The target is 4a-hydroxytetrahydrobiopterin dehydratase from Saccharomycetaceae.

Target sequence: MFNKIVKSEAERVSAADLQKALKQLKGWTHDNSRLVREVAFKDYQLTWAFLTQVAMRSHLWGHHPLITTSYTSVRLELQTHDLEMSPGVSNIDVKLAKQIEKYISQHQ

Starting binder: GLPEREAVFNVDDSGEDPERRFFLALQEALAMAARAERRRRGRRARYRFIIRDDATGDDLVIIIEVQ

Predicted complex (target, then binder):
């Protein structure tokens, strides 16, 4: 599995590290133990170009956001379920959020 | 809540050309989304599209909200 993320290495991000990550991930918030991003695109074509990039990367990495879309608006929610005790934000979620930000900038 | 429909698209990531198969499933989800959004009549609706990899158990869930 050349590009798959090893989920057994997922680690919950500490509160301090999460705040550092959020400072770098402008537009992302932490809500209900999830990383949340809401974004809108100029038109339907750009919206689905972005969604295709996110979907294909998530498939390659084996880690998927919850995607909610309405025409040109998108909401992404990231969480790792397989953490000890309860679902939450892991290093894998932060890694995917950083990649998604690259895609957002490419379609804005 | 909104009325909700669900569609599941199965993909075998262990077979030949898994990236193409995943892409084709995504194209089907897009086609359904475009149809749903074109047919708006002031009625809100919610669609849940699941692209499921039966070999790994991984699901991509796309929720499409029509306003």

Every structure and outcome here is a prediction, and none comes from a binding measurement.

Q: What does L30V + E37L + L60F do to the starting binder?

A: The mutant scores below the start and is dropped. In the binder's helix, V30 still meets target W48 but no longer reaches Y44, and L37 loses the glutamate's hydrogen bonds to target Y44 and the Y71 backbone. F60, on the third strand, keeps the leucine's partners, so the helix swaps are the likelier cause.

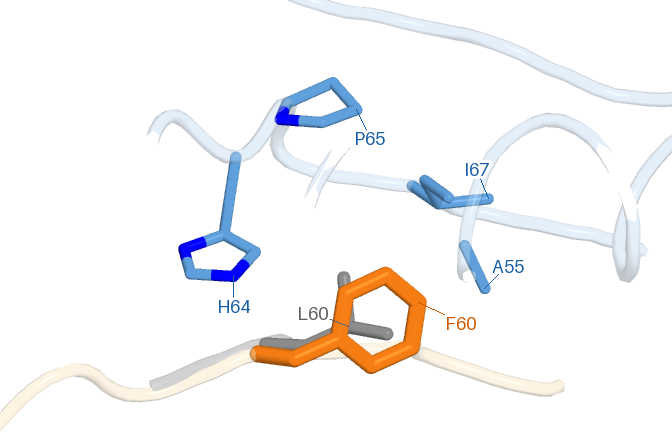
L60F beside target A55, H64, P65 and I67, with the old side chain gray, the new one orange and target residues blue. Throughout, dashed lines are the polar contacts of just the one model drawn; a bond that most other predictions lack is treated as absent in the text.

Q: How does the helix swap L26V fare?

A: It is less likely to bind than the start, by the model. Leucine spans target T52 and A55, while the shorter valine reaches only A55. Binder Q27 gains hydrogen bonds to target W48 and T52, but binder D13 and E37 lose theirs to target H59 and Y44, respectively. Leucine's reach may help seat the helix.

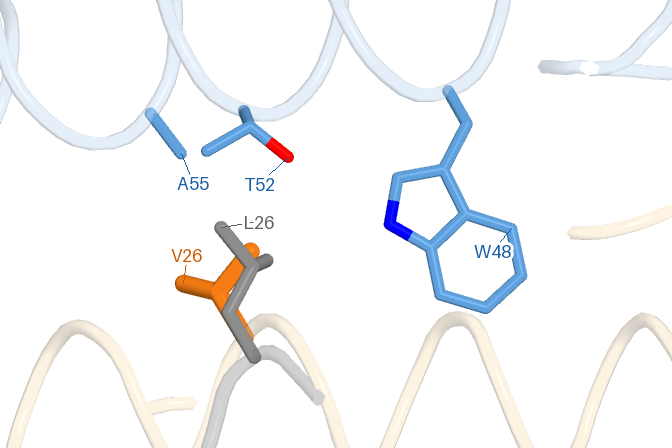
L26V with target W48, T52 and A55.

Q: What follows from reversing a helix charge with E19K?

A: The mutant scores about level with the start and is not kept. Either side chain only grazes target M56 and L60, which may be why the charge matters little.

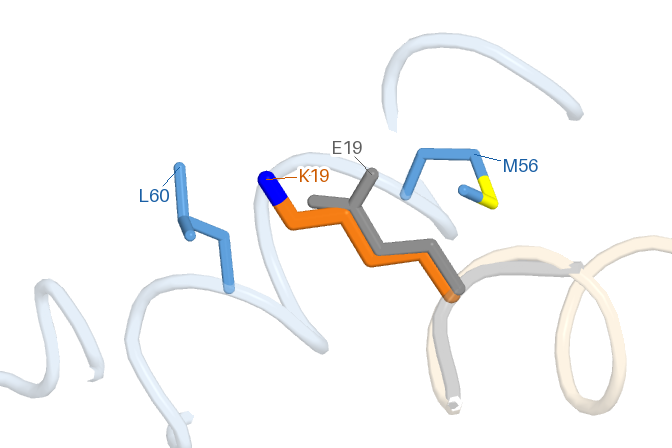
E19K near target M56 and L60.

Q: What about D13L + E37L + I64V, spread over a loop, the helix and the third strand?

A: It scores below the start. D13's salt bridge to target K4 and hydrogen bond to H59 give way to simple packing on H59. L37 likewise rests against target Y44 and Y71 without hydrogen bonding, while V64 keeps the contact with target T69. The lost polar bonds are a plausible cause.

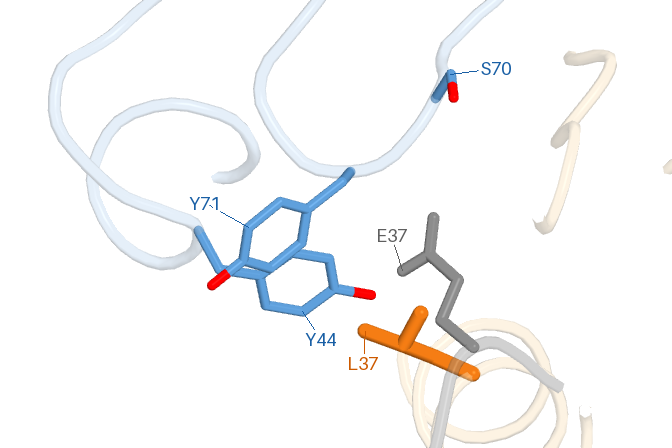
E37L beside target Y44, S70 and Y71.

Q: How does E37A + I62Q + I63S compare with the start?

A: By the model, it is far less likely to bind, and no reliable placement on the target emerges. In the start, the binder's I62 and I63 lie against the target strand at L66, I67 and T68. Polar replacements may undermine that pairing, though alanine also removes E37's hydrogen-bonding group.

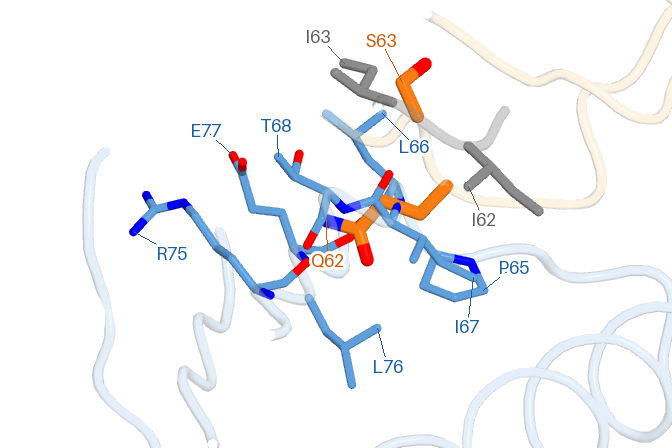
I63S and I62Q laid onto the earlier pose, with target residues including L66, I67 and T68.

Q: What happens with E37D, which keeps the charge on a shorter side chain?

A: This mutant scores below the start. Aspartate makes no lasting target contact, so the hydrogen bonds to target Y44 and the Y71 backbone disappear, as does the one from binder A34's backbone to Y44. Charge alone seems insufficient without glutamate's length.

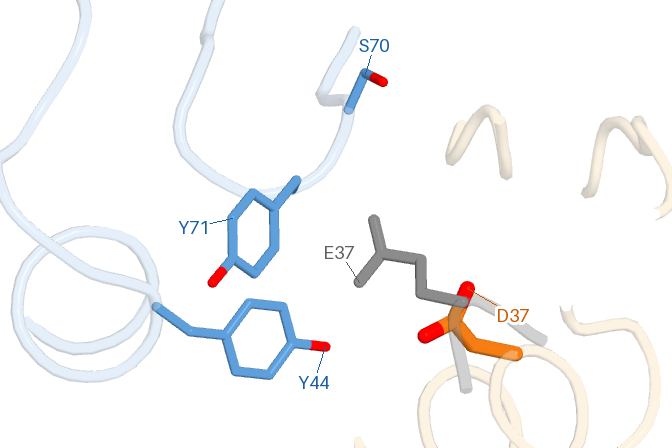
E37D with target Y44, S70 and Y71.

Q: Where does D13G + E37K + D53E land?

A: It lands below the start. Neither G13 nor K37 holds on to the target, and binder L30 and A34 lose touch with target Y44. E53, on the second strand, takes over the salt bridge to target K4, apparently without making up for those losses.

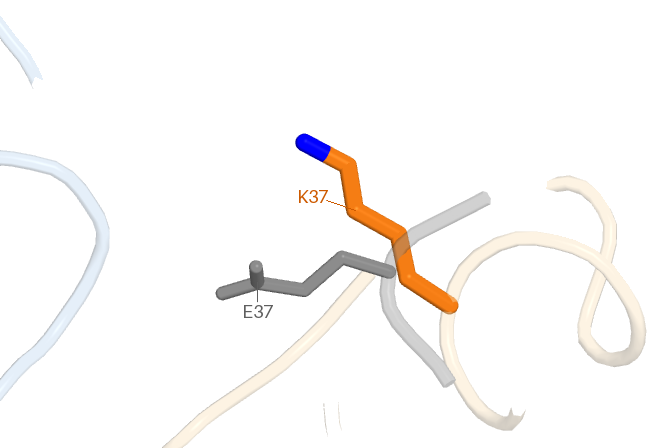
E37K, with the old binder laid onto the new pose.

Q: What does I64V do alone on the third strand?

A: It scores above the start and becomes the best design so far. Valine, one carbon smaller and also suited to strands, sits against target T69 just as isoleucine does. Binder A33 gains contact with target W48 while binder L30 leaves target Y44, shifts that do not clearly explain the gain.

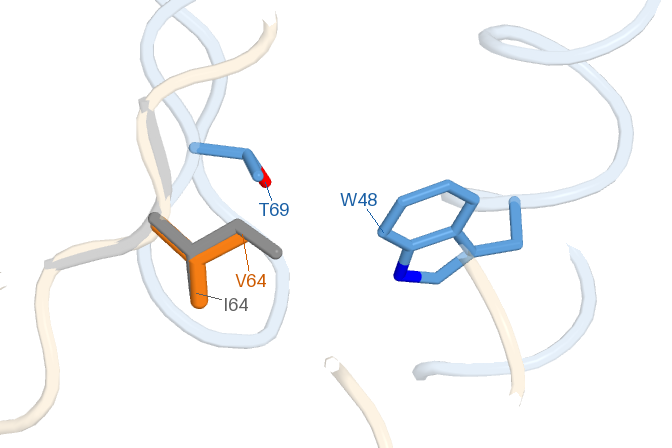
I64V with target W48 and T69.

Q: With V64 carried forward, how does E19F + D59L + E65P fare?

A: It scores far below the best design so far, and the model cannot settle on a bound arrangement. The backbone of binder E65 pairs with that of target T69. Proline lacks a backbone NH and fits strands poorly, making it the chief suspect, although the other swaps may contribute.

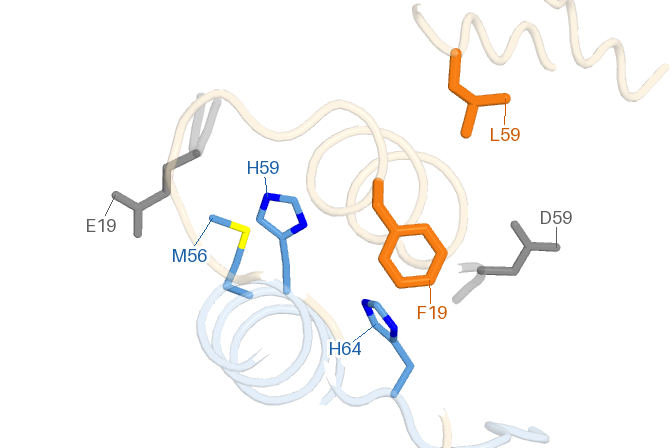
E19F and D59L laid onto the earlier pose, near target M56, H59 and H64.

Q: What is the effect of F23P + L30K + L60R?

A: The mutant is far less likely to bind than the best design so far, by the model. P23 keeps target M56 but loses T52, and proline may distort the helix. R60 hydrogen bonds to target H64 but gives up nonpolar contact with A55, while K30 still lies against target W48. No single swap can be assigned the blame.

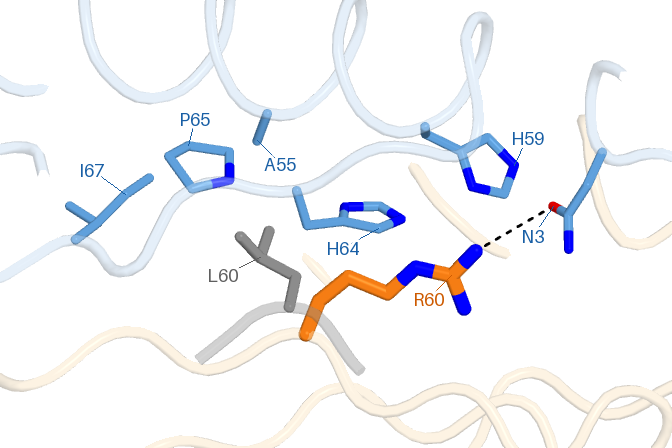
L60R among target N3, A55, H59, H64, P65 and I67.

Q: How does E65I, toward the end of the third strand, compare?

A: It roughly ties with the best design so far and is not kept. Isoleucine preserves the packing against target T68 and the backbone hydrogen bonds to T69 and S70. Those bonds need no particular side-chain charge, which probably explains the tolerance.

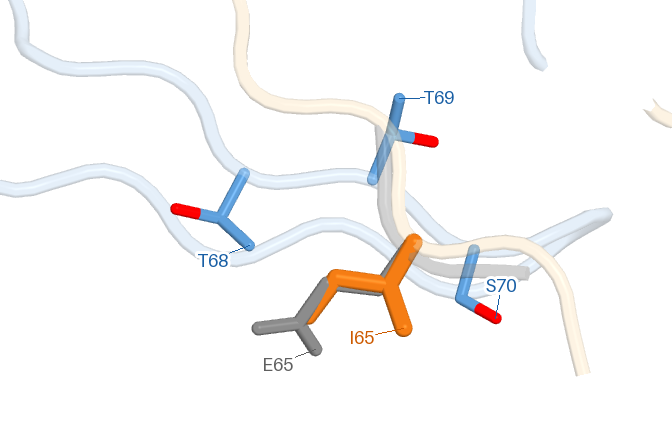
E65I alongside target T68, T69 and S70.

Q: What comes of R40L + L60W + V64S?

A: It scores below the best design so far. The bulky W60 leaves target A55 and spreads over S58, H59, H63 and H64, while the small, polar S64 hardly reaches target T69. Either could be costly. Binder position 40, in a loop, has no stable target contact before or after.

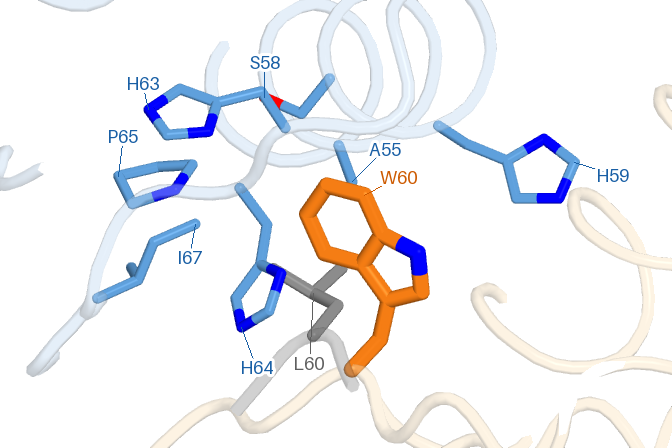
L60W with target residues including A55, S58, H59, H63 and H64.

Q: How does the model treat F22R + L26F + D59E?

A: It finds the mutant far less likely to bind than the best design so far. Binder F22 covers target A55, M56 and H59, whereas arginine keeps only H59 and brings a positive charge close to target K4. Binder D13 also loses its bonds to K4 and H59. F26 retains the leucine's partners and E59 stays peripheral, so suspicion falls mainly on R22.

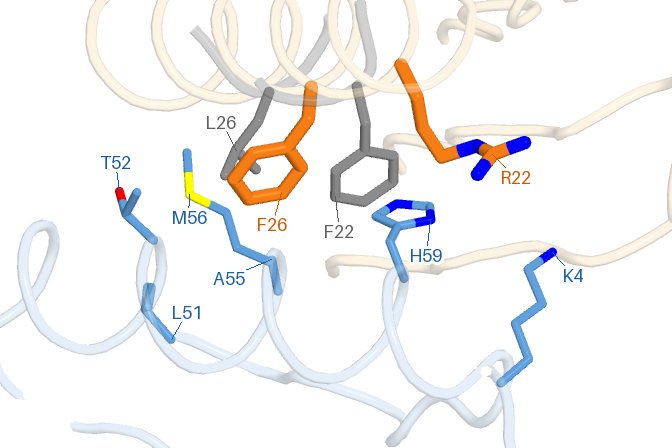
L26F and F22R with target K4, L51, T52, A55, M56 and H59.

Q: What does the loop swap R40H do?

A: The mutant scores about the same as the best design so far, which stays in place. Neither residue engages the target steadily. Binder D13 loses its bonds to target K4 and H59 here too, suggesting that they are dispensable.

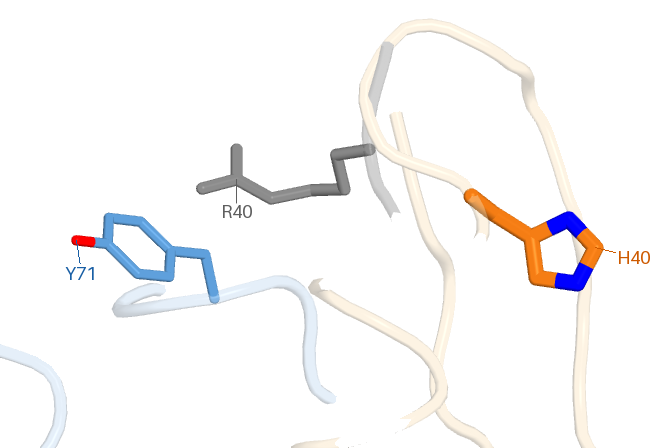
R40H with target Y71.

Q: How does E37L fare by itself?

A: It scores below the best design so far. Leucine still touches target Y44 but cannot hydrogen bond to the Y71 backbone, and binder A34 loses its contacts with Y44. Together with E37D, this suggests that the site favors a polar tip on a long side chain.

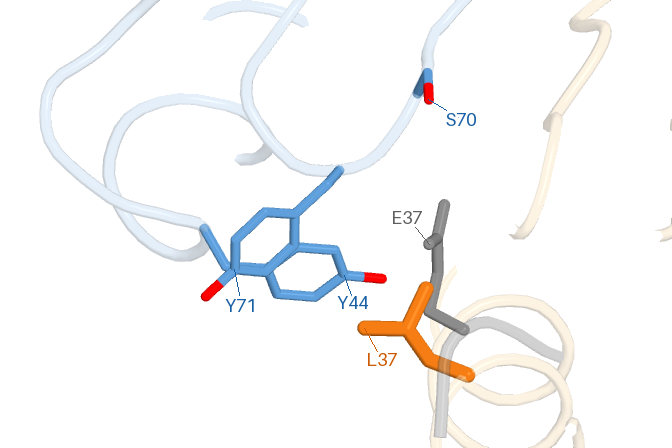
E37L near target Y44, S70 and Y71.

Q: What results from L30R + L60F + E65L?

A: The mutant is more likely to bind, by the model, and becomes the best design so far. F60 keeps target A55 and H64 and adds S58 and I67. R30 lies against target W48, as arginine often does with aromatic rings, and binder I62 now meets W48 too. L65 preserves the strand pairing. Fuller packing may explain the gain, but no swap is isolated, and L60F also appears in an earlier losing mutant.

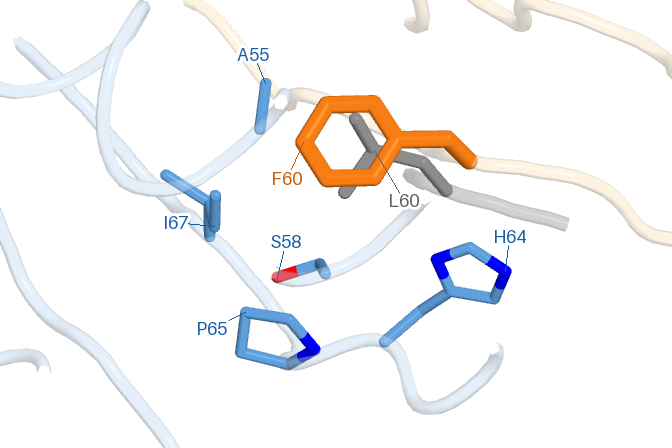
L60F with target A55, S58, H64, P65 and I67.

Q: Building on R30, F60 and L65, what does E19T + F22L + L65F do?

A: It scores below the best design so far. T19 only brushes target M56, and L22 loses target A55. F65 keeps the leucine's contacts, though binder I62 comes away from target I67. Thinner coverage of the target helix is one possible reason.

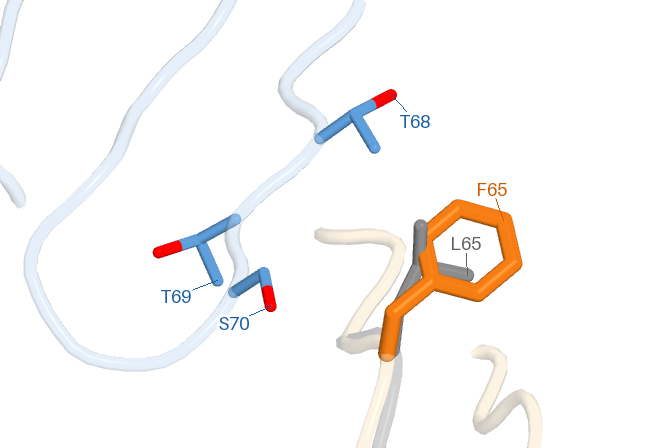
L65F alongside target T68, T69 and S70.

Q: What about F22S + Q27S + A33L, all in the helix?

A: This mutant falls far below the best design so far, with no dependable predicted complex. Serine presumably cannot replace F22's ring over target A55, M56 and H59, and L33 may crowd target W48 where alanine fits. Binder Q27 has only a glancing contact with target T52 to lose.

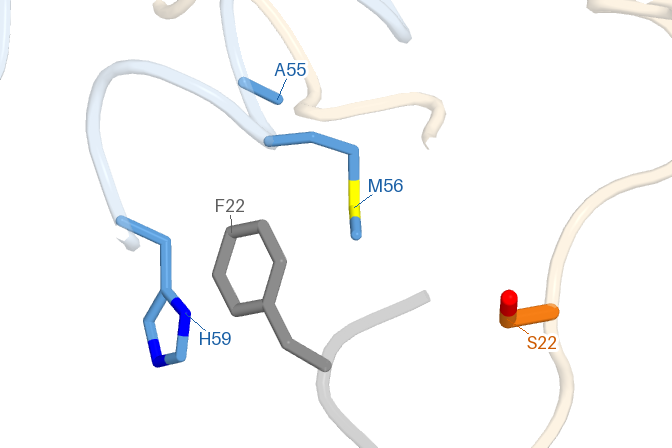
F22S laid onto the earlier pose, with target A55, M56 and H59.

Q: How does the helix swap R21Q compare?

A: By the model, it is about as likely to bind as the best design so far, and it is not kept. Neither side chain makes sustained contact with the target, so removing the charge probably leaves the interface alone.

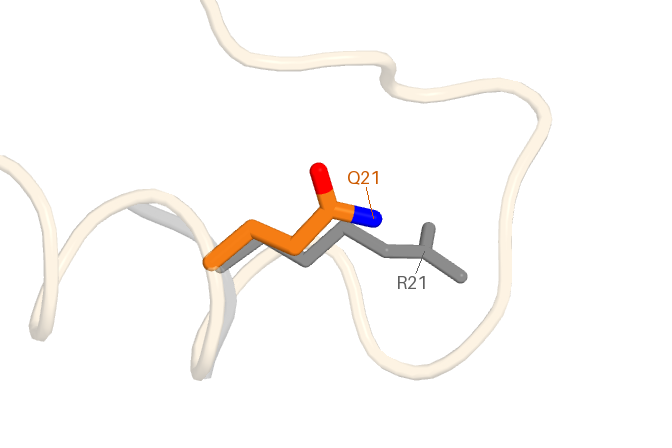
R21Q on the binder.

The best design overall carries L30R + L60F + I64V + E65L. It scores far above the start, with a confidently predicted interface.

Final binder: GLPEREAVFNVDDSGEDPERRFFLALQEARAMAARAERRRRGRRARYRFIIRDDATGDDFVIIVLVQ

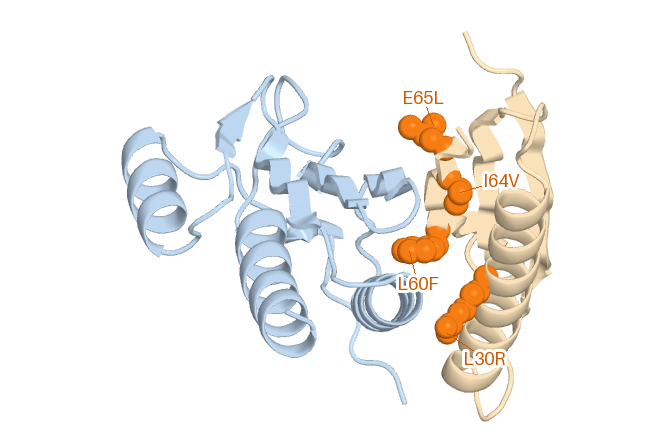
The final complex, with the target pale blue, the binder pale orange and side chains that differ from the start as orange spheres.

The predictions favor a binder that lays a helix across the target's helical surface and pairs a strand with target I67 to S70. On the binder's helix, they favor large nonpolar side chains at F22, F23 and L26, covering target T52, A55, M56 and H59. Arginine or leucine at 30 and the small A33 suit target W48, and glutamate at 37 is preferred beside target Y44 and Y71.

On the binder's strand, the favored set is phenylalanine at 60, isoleucines at 62 and 63, and valine at 64. Position 65 bonds through its backbone and accepts glutamate, isoleucine or leucine, while 19, 21 and 40 tolerate the single swaps tried.

The predictions argue against shortening binder L26 or replacing E37. Less certainly, because these swaps come in groups, they also disfavor proline in the helix or strand, polar side chains at 60 and 62 to 64, and losing F22's ring, especially for a small polar residue or a positive charge near target K4.